Mutating a minibinder against a bacterial CRM domain-containing protein

The target, a bacterial CRM domain-containing protein or one domain of it: MTSASKKPLPPKLTSKQASYLRGLAHSLDPVVRLGKGGITDGALAEVARALEAHELIKVRLEREADIETSELTEAAQSIGAAVAGHVGRVFILYRRHPKKPKIELPRAAKASAP

The starting design, an 84-residue minibinder: SAFAEAALEALEYFVEYMEKSGVSERAARFVARLLRRFPPSTEEERRRYREQYRKLEELLRRARDPEQREAIRIVMEAIEEVLR

Structure prediction before any mutation:
Amino acid sequence: MTSASKKPLPPKLTSKQASYLRGLAHSLDPVVRLGKGGITDGALAEVARALEAHELIKVRLEREADIETSELTEAAQSIGAAVAGHVGRVFILYRRHPKKPKIELPRAAKASAP
Amino acid sequence: SAFAEAALEALEYFVEYMEKSGVSERAARFVARLLRRFPPSTEEERRRYREQYRKLEELLRRARDPEQREAIRIVMEAIEEVLR
């Protein structure tokens, strides 16, 4: 009998979806920077607002930020976002807008074609 | 305000994800901080908070994983404080 481990939190991106989002994000500039204070309440709210407006954003961890990748990932998840990846200290976050989605992701695994 | 709406959206996402698969205690603590910092400022926002609180009560009754129960309690406590 195997203990269940904690399941991954939604939203969960397939590797294909994450790769697609990283491609789309290539030309974007970071809209939020996290500095010495870490993940402050204000910064988290700012990220949430940016995701509401854009669905796909970049967040930069300044050199002074003492933030673990797992911490940033869980903070993103707390506001409904997924981390699609990072390049150096720039993290790519995604959150689908529930009413007005702008980005169409490649489909996740599904049954055979219609 | 825009920040209060962002906090409320985070609460709504938290409840949705807790229903589907669960949310970590650390993520719950981030949500709780956001709720306390940017509390509801309108009656509509307070109504939405109460709706989510009722869902969390039901989820807590069914939850068996101690870590998931704690995540739910963390957020419920924050809601109680901001609606006081």

The binder meets the target with two helices. Its first helix runs past target R49, E52, I79 and R95 toward a loop containing P10 and P11. Its second sets F30 against a largely nonpolar patch around target I39, L44 and A75, while binder R26 and R33 form salt bridges on either side with target E74 and D41, respectively.

All structures and effects on binding here are computed judgments of a modelled interface, not measurements. Each candidate is built from and compared with the template, the best design so far. Mutations always refer to binder residues.

1. A10V+Y13F is predicted to be damaging. In the template, binder A10 rests against target I79, and binder Y13 against target I79, G80 and R95. The candidate cannot be placed reliably. A branched valine may crowd the helix face, or the tyrosine hydroxyl may be missed, but the two effects cannot be separated. The starting design remains the template.

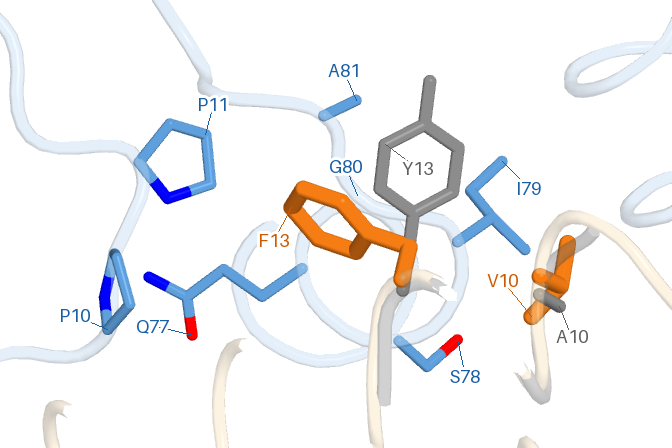
A10V+Y13F overlaid on the template's pose near target S78, I79 and G80, with old side chains gray, new ones orange and target residues blue. The close-ups each come from a single predicted structure, whose polar contacts are dashed; a bond that most other predictions lack is treated as absent in the text.

2. F3W+A10S+K20Y+V23L is predicted to be strongly advantageous. Tryptophan covers target A45 and R49 as phenylalanine did, and serine stays against target I79. Two positions without steady partners gain them: binder Y20 meets target K7, and binder L23 meets target Q77. Binder R26 adds a hydrogen bond to target S70, while binder F30 loses contact with target E74. A broader buried surface may explain the gain, though no mutation can be credited alone. All four enter the template.

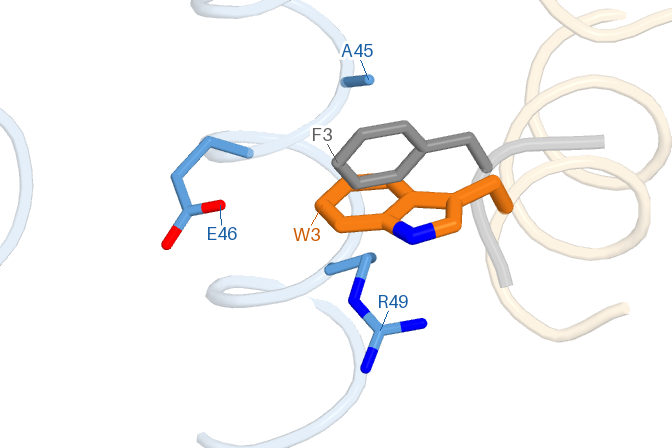
F3W beside target A45, E46 and R49.

3. For E9A+A27M, the predicted effect is strongly negative. Alanine removes a like charge near target E52, and methionine adds target Q77 to its position's contacts with target E74 and S78. Other contacts appear too, but binder S24 loses its hydrogen bond to target E74, and binder R26 lets go of target S70 and E71. The bulkier residue 27 may be disturbing this polar network. The template stands.

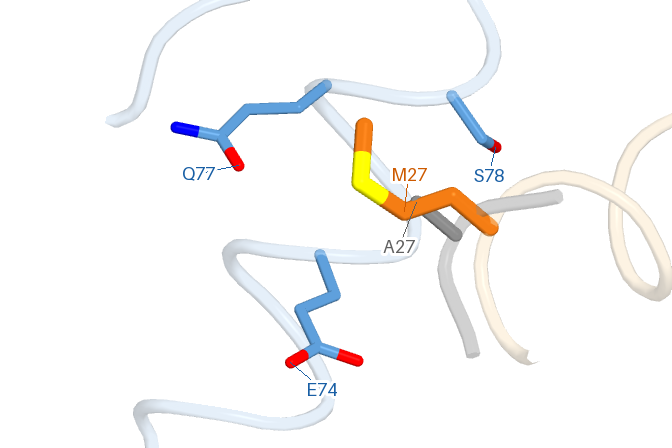
A27M beside target E74, Q77 and S78.

4. W3E+S10A+Y20K+F30Y is predicted to be severely damaging, and is dropped. No dependable binding arrangement emerges. The candidate removes the binder rings that meet target A45, R49 and K7, and restores alanine beside target I79. It also adds a hydroxyl to binder F30, which lies among target I39, L44, E71 and A75. Burying a hydroxyl without a partner is costly, making this one plausible cause among several.

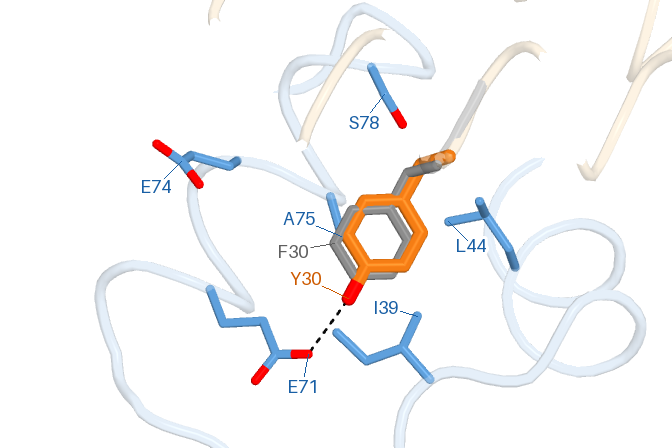
F30Y among target I39, L44, E71 and A75.

5. Y13L+Y17D+L23H+A27M has a strongly negative predicted effect. In the template, binder Y13 now donates or accepts a hydrogen bond at the backbone of target R96, and binder Y17 lies against target P10 and P11. Leucine's side chain cannot make that bond, and aspartate offers prolines no flat face. With the residues facing target Q77 and S78 also altered and the candidate's placement uncertain, no single cause stands out. Nothing is kept.

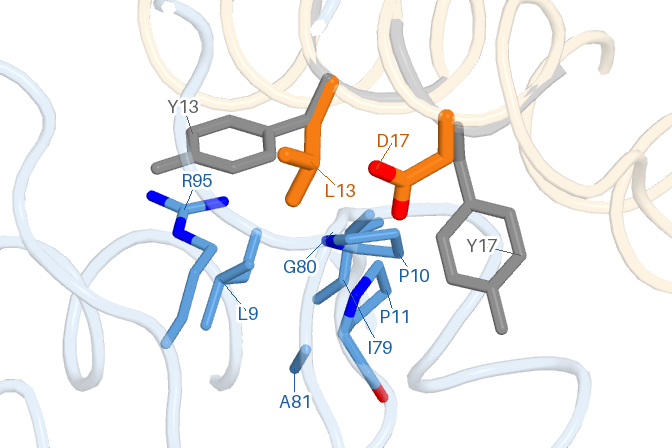
Y13L+Y17D overlaid on the template's pose near target P10, P11, G80 and R95.

6. E19L+F30H is predicted to be very damaging, leaving the template unchanged. Binder E19 only grazes target M1, whereas binder F30 sits in the nonpolar patch. The candidate has no well-defined position on the target. Histidine is the likelier cause, since its smaller, more polar ring should be a poorer match for the target's isoleucine, leucine and alanine.

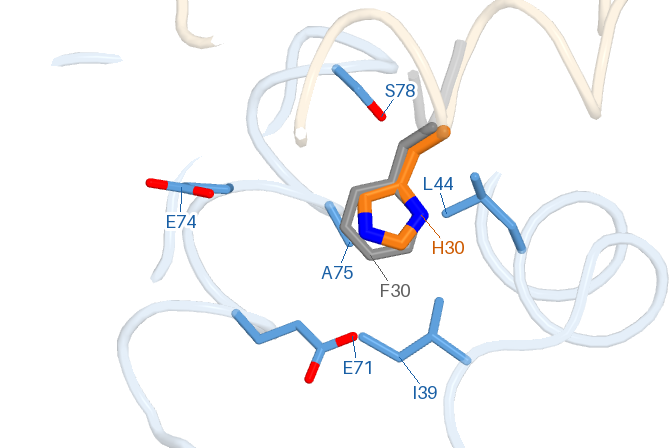
F30H among target I39, L44, E71 and A75.

7. With A2E+Y20K+F30R+F38Y, the predicted effect is strongly negative. The modelled complex is too uncertain to show new contacts. Arginine might seem suited to nearby target E71, but it would also bring a charge against target I39 and L44. Losing the binder's Y20 ring beside target K7 could add to the cost. The candidate is set aside.

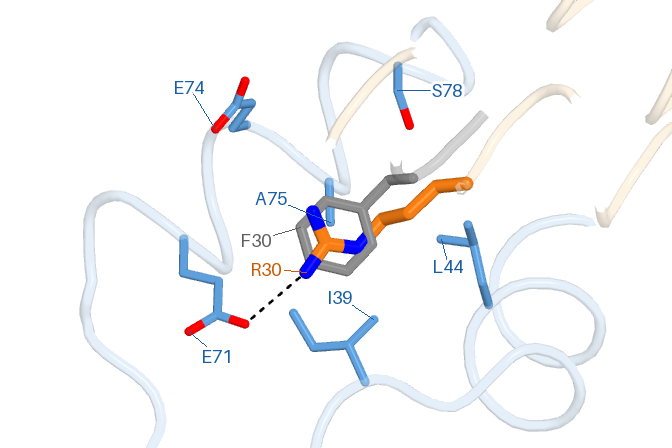
F30R near target I39, L44, E71 and E74.

8. V31Q+F38Y is predicted to be advantageous. Where valine sat against target S78, glutamine only brushes target S78 and I79, and binder F14 gains a contact with that serine. Tyrosine at binder position 38 preserves the contact with target A45. These modest shifts do not clearly explain the gain. Both mutations join the template, a reminder that F38Y could not be judged from the mixture in candidate 7.

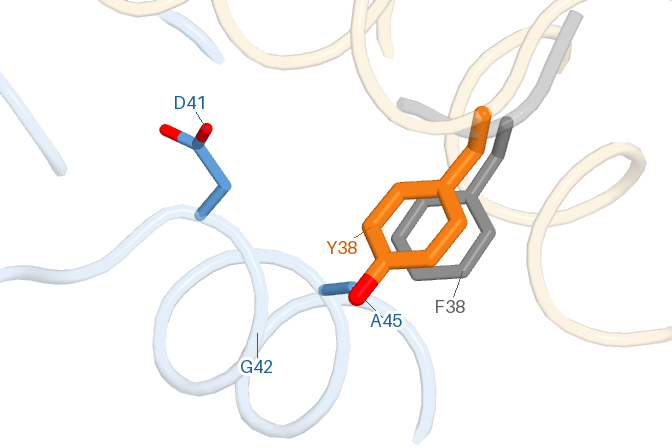
F38Y beside target D41, G42 and A45.

9. A2Q+Y17D is predicted to be highly damaging. Binder A2 has only a glancing contact with target R49, while binder Y17 leans on target P11. As in candidate 5, which shares Y17D, no credible complex is found. Aromatic faces pair well with proline rings, so exchanging one for a short, charged side chain is the more probable cause. The template is retained.

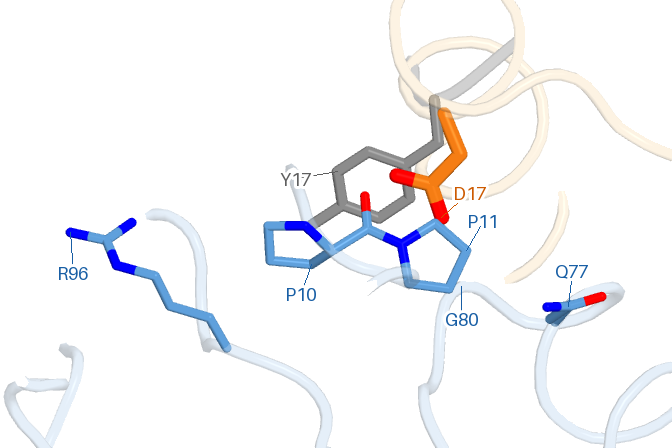
Y17D overlaid on the template's pose near target P10 and P11.

10. The predicted effect of F14L+S24G+A27P+F30D is strongly negative. The binder's placement becomes unreliable, with several possible reasons. Glycine removes the hydroxyl at a position hydrogen-bonded to target E74. Proline can distort the second helix where it meets target E74 and S78, and aspartate brings a negative charge to a nonpolar patch bordered by glutamates. This combination goes no further.

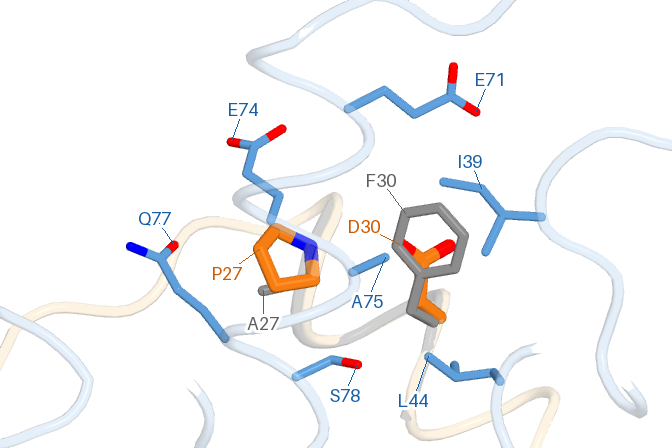
A27P+F30D overlaid on the template's pose near target I39, L44, E74 and S78.

11. F14L+L23I has a positive predicted effect. Leucine keeps the contact phenylalanine made with target S78, while isoleucine gives up the contact with target Q77. Elsewhere, binder S10 gains a hydrogen bond to target R95. A smaller residue 14 may let the first helix settle more favorably, though either mutation could be responsible. The contact from position 23 appears dispensable, and this candidate becomes the template.

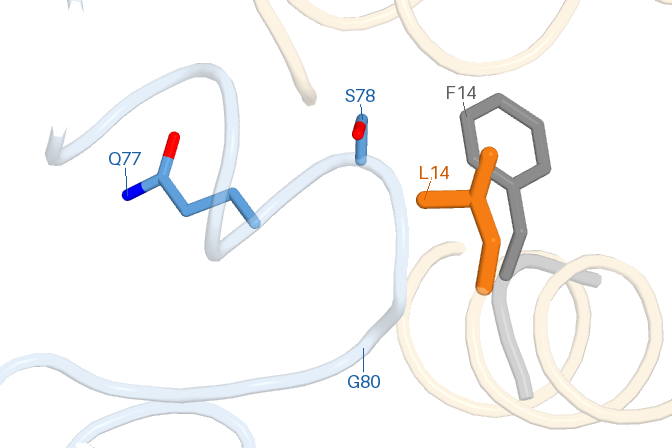
F14L beside target Q77, S78 and G80.

12. L14F+Y17T+R26L+L34M is predicted to be severely damaging. Phenylalanine still meets target S78, and methionine reaches beyond target A45 to L44 and I79. However, threonine loses target P11, and leucine at position 26 forfeits the salt bridge to target E74, the hydrogen bond to target S70 and the contact with target E71. The added nonpolar contact seems unable to repay these losses, so the template stays.

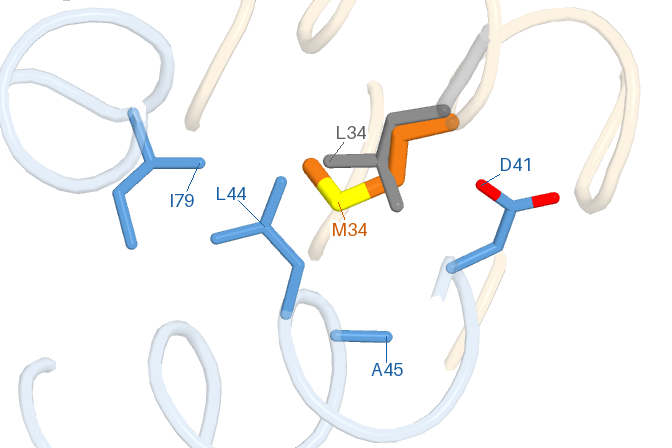
L34M among target D41, L44, A45 and I79.

13. For Y20F+A27F, the prediction is strongly negative, and neither mutation is adopted. In the template, binder Y20 now rests on target P8, and binder A27 fits against target E74 and S78. The candidate has no trustworthy placement. The missing hydroxyl may matter, but together with the methionine and proline variants, the result suggests that position 27 needs a small, helix-friendly residue.

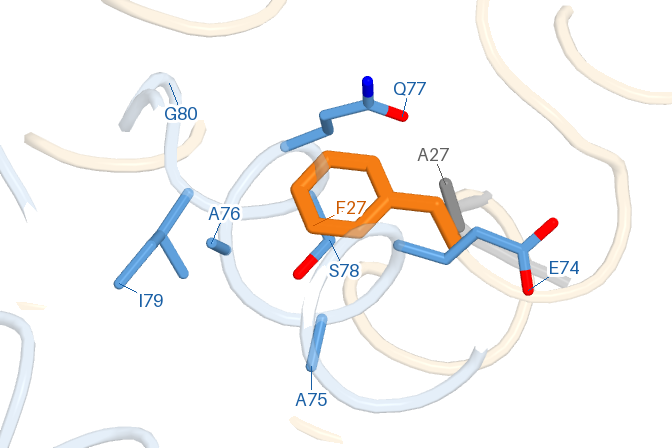
A27F overlaid on the template's pose near target E74, Q77 and S78.

14. A2R+Y13L+Y20K+R33L is predicted to be very damaging. In this template, binder Y13 forms a hydrogen bond with target E52 and touches target R95 and P98. Binder R33 bonds to the backbone of target I39 and pairs with target D41. Leucines cannot supply those polar links, and the new arginine may repel target R49. Any of these could explain why no clear complex emerges. The template is unchanged.

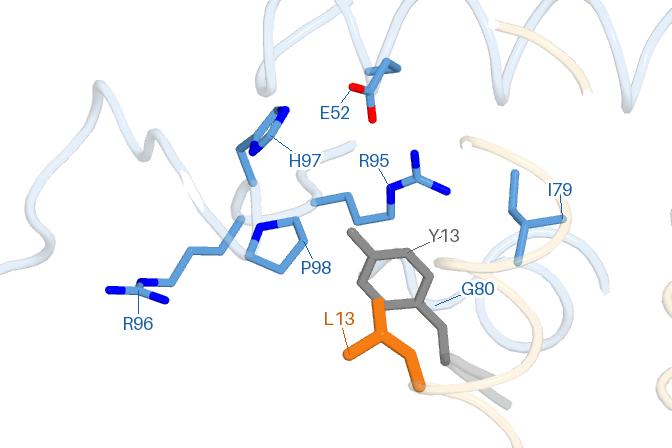
Y13L near target E52, R95 and P98.

15. Y13F+Y17V+Y20F+R33F carries a large negative predicted effect. All four mutations make the binding face less polar, and its position on the target becomes doubtful. The groups bonding to target E52, I39 and D41 are gone, as is the ring against target P11. Hydrophobic bulk apparently cannot replace these specific pairings, and the candidate is discarded.

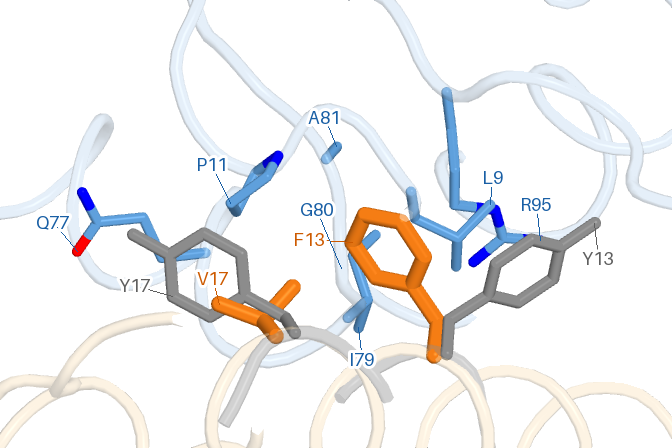
Y13F+Y17V overlaid on the template's pose near target P11, G80 and R95.

16. E16K+R37E is predicted to be highly damaging. In the template, binder E16 lies along target L9, and binder R37 along target D41. With both charges reversed, the binder finds no convincing fit. Glutamate at position 37 would face an aspartate, so repulsion is a reasonable explanation. Neither reversal is carried forward.

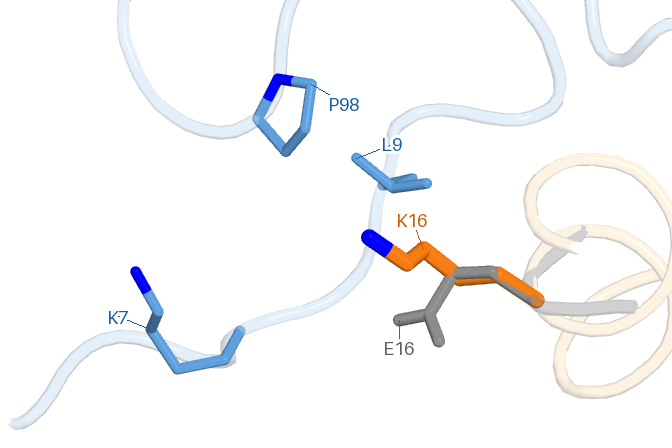
E16K overlaid on the template's pose near target K7, L9 and P98.

17. The predicted effect of L14F+E16K is negative, so the template holds. The two positions keep their respective contacts with target S78 and L9, which leaves the decline unexplained. Because E16K is compatible with a defined complex here, R37E looks the likelier source of the larger loss in candidate 16.

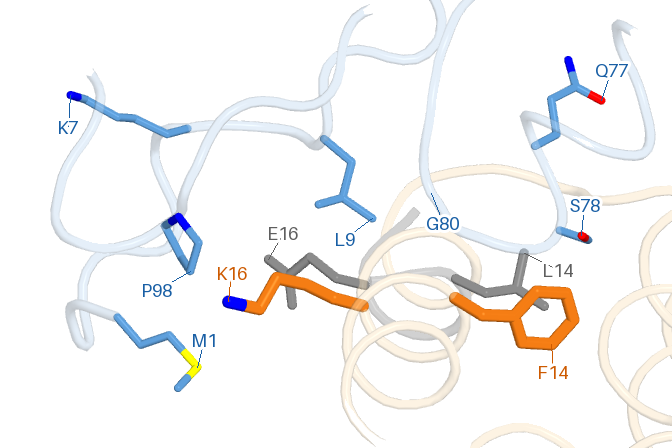
L14F+E16K near target K7, L9, Q77 and S78.

The best design is candidate 11, which carries F3W+A10S+F14L+K20Y+V23I+V31Q+F38Y relative to the start. Its predicted binding is far better than the starting design's, and its interface is modelled with confidence.

Its sequence: SAWAEAALESLEYLVEYMEYSGISERAARFQARLLRRYPPSTEEERRRYREQYRKLEELLRRARDPEQREAIRIVMEAIEEVLR

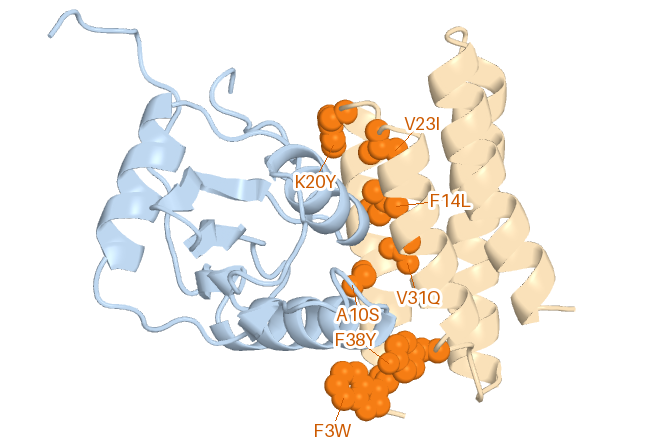
The final complex, with the target pale blue, the binder pale orange and side chains that differ from the start as orange spheres.

What the predictions favor for this target is inferred from grouped mutations, so each position's role is tentative. On the binder's second helix, they favor a nonpolar center with positive flanks. Phenylalanine at 30 covers target I39, L44 and A75, and a small alanine at 27 fits against target E74 and S78. Arginines at 26, 33 and 37 face the acidic target residues E71, E74 and D41, while binder S24 adds a hydrogen bond from the adjoining loop.

Along the first helix, the predictions favor aromatic side chains: tryptophan at 3 over target A45, E46 and R49, tyrosine at 13 bonding to target E52, and tyrosines at 17 and 20 against target P11 and P8. Serine at 10 offers a compact partner for target R95. Binder L14 and Q31 border target S78, and binder L34 and Y38 cover target A45.

The predictions disfavor combinations that put a polar or charged group at binder position 30, bulk or proline at 27, or an acid at 37, as well as those that replace the tyrosines at 13, 17 and 20 or trade the salt-bridging arginines for hydrophobic residues.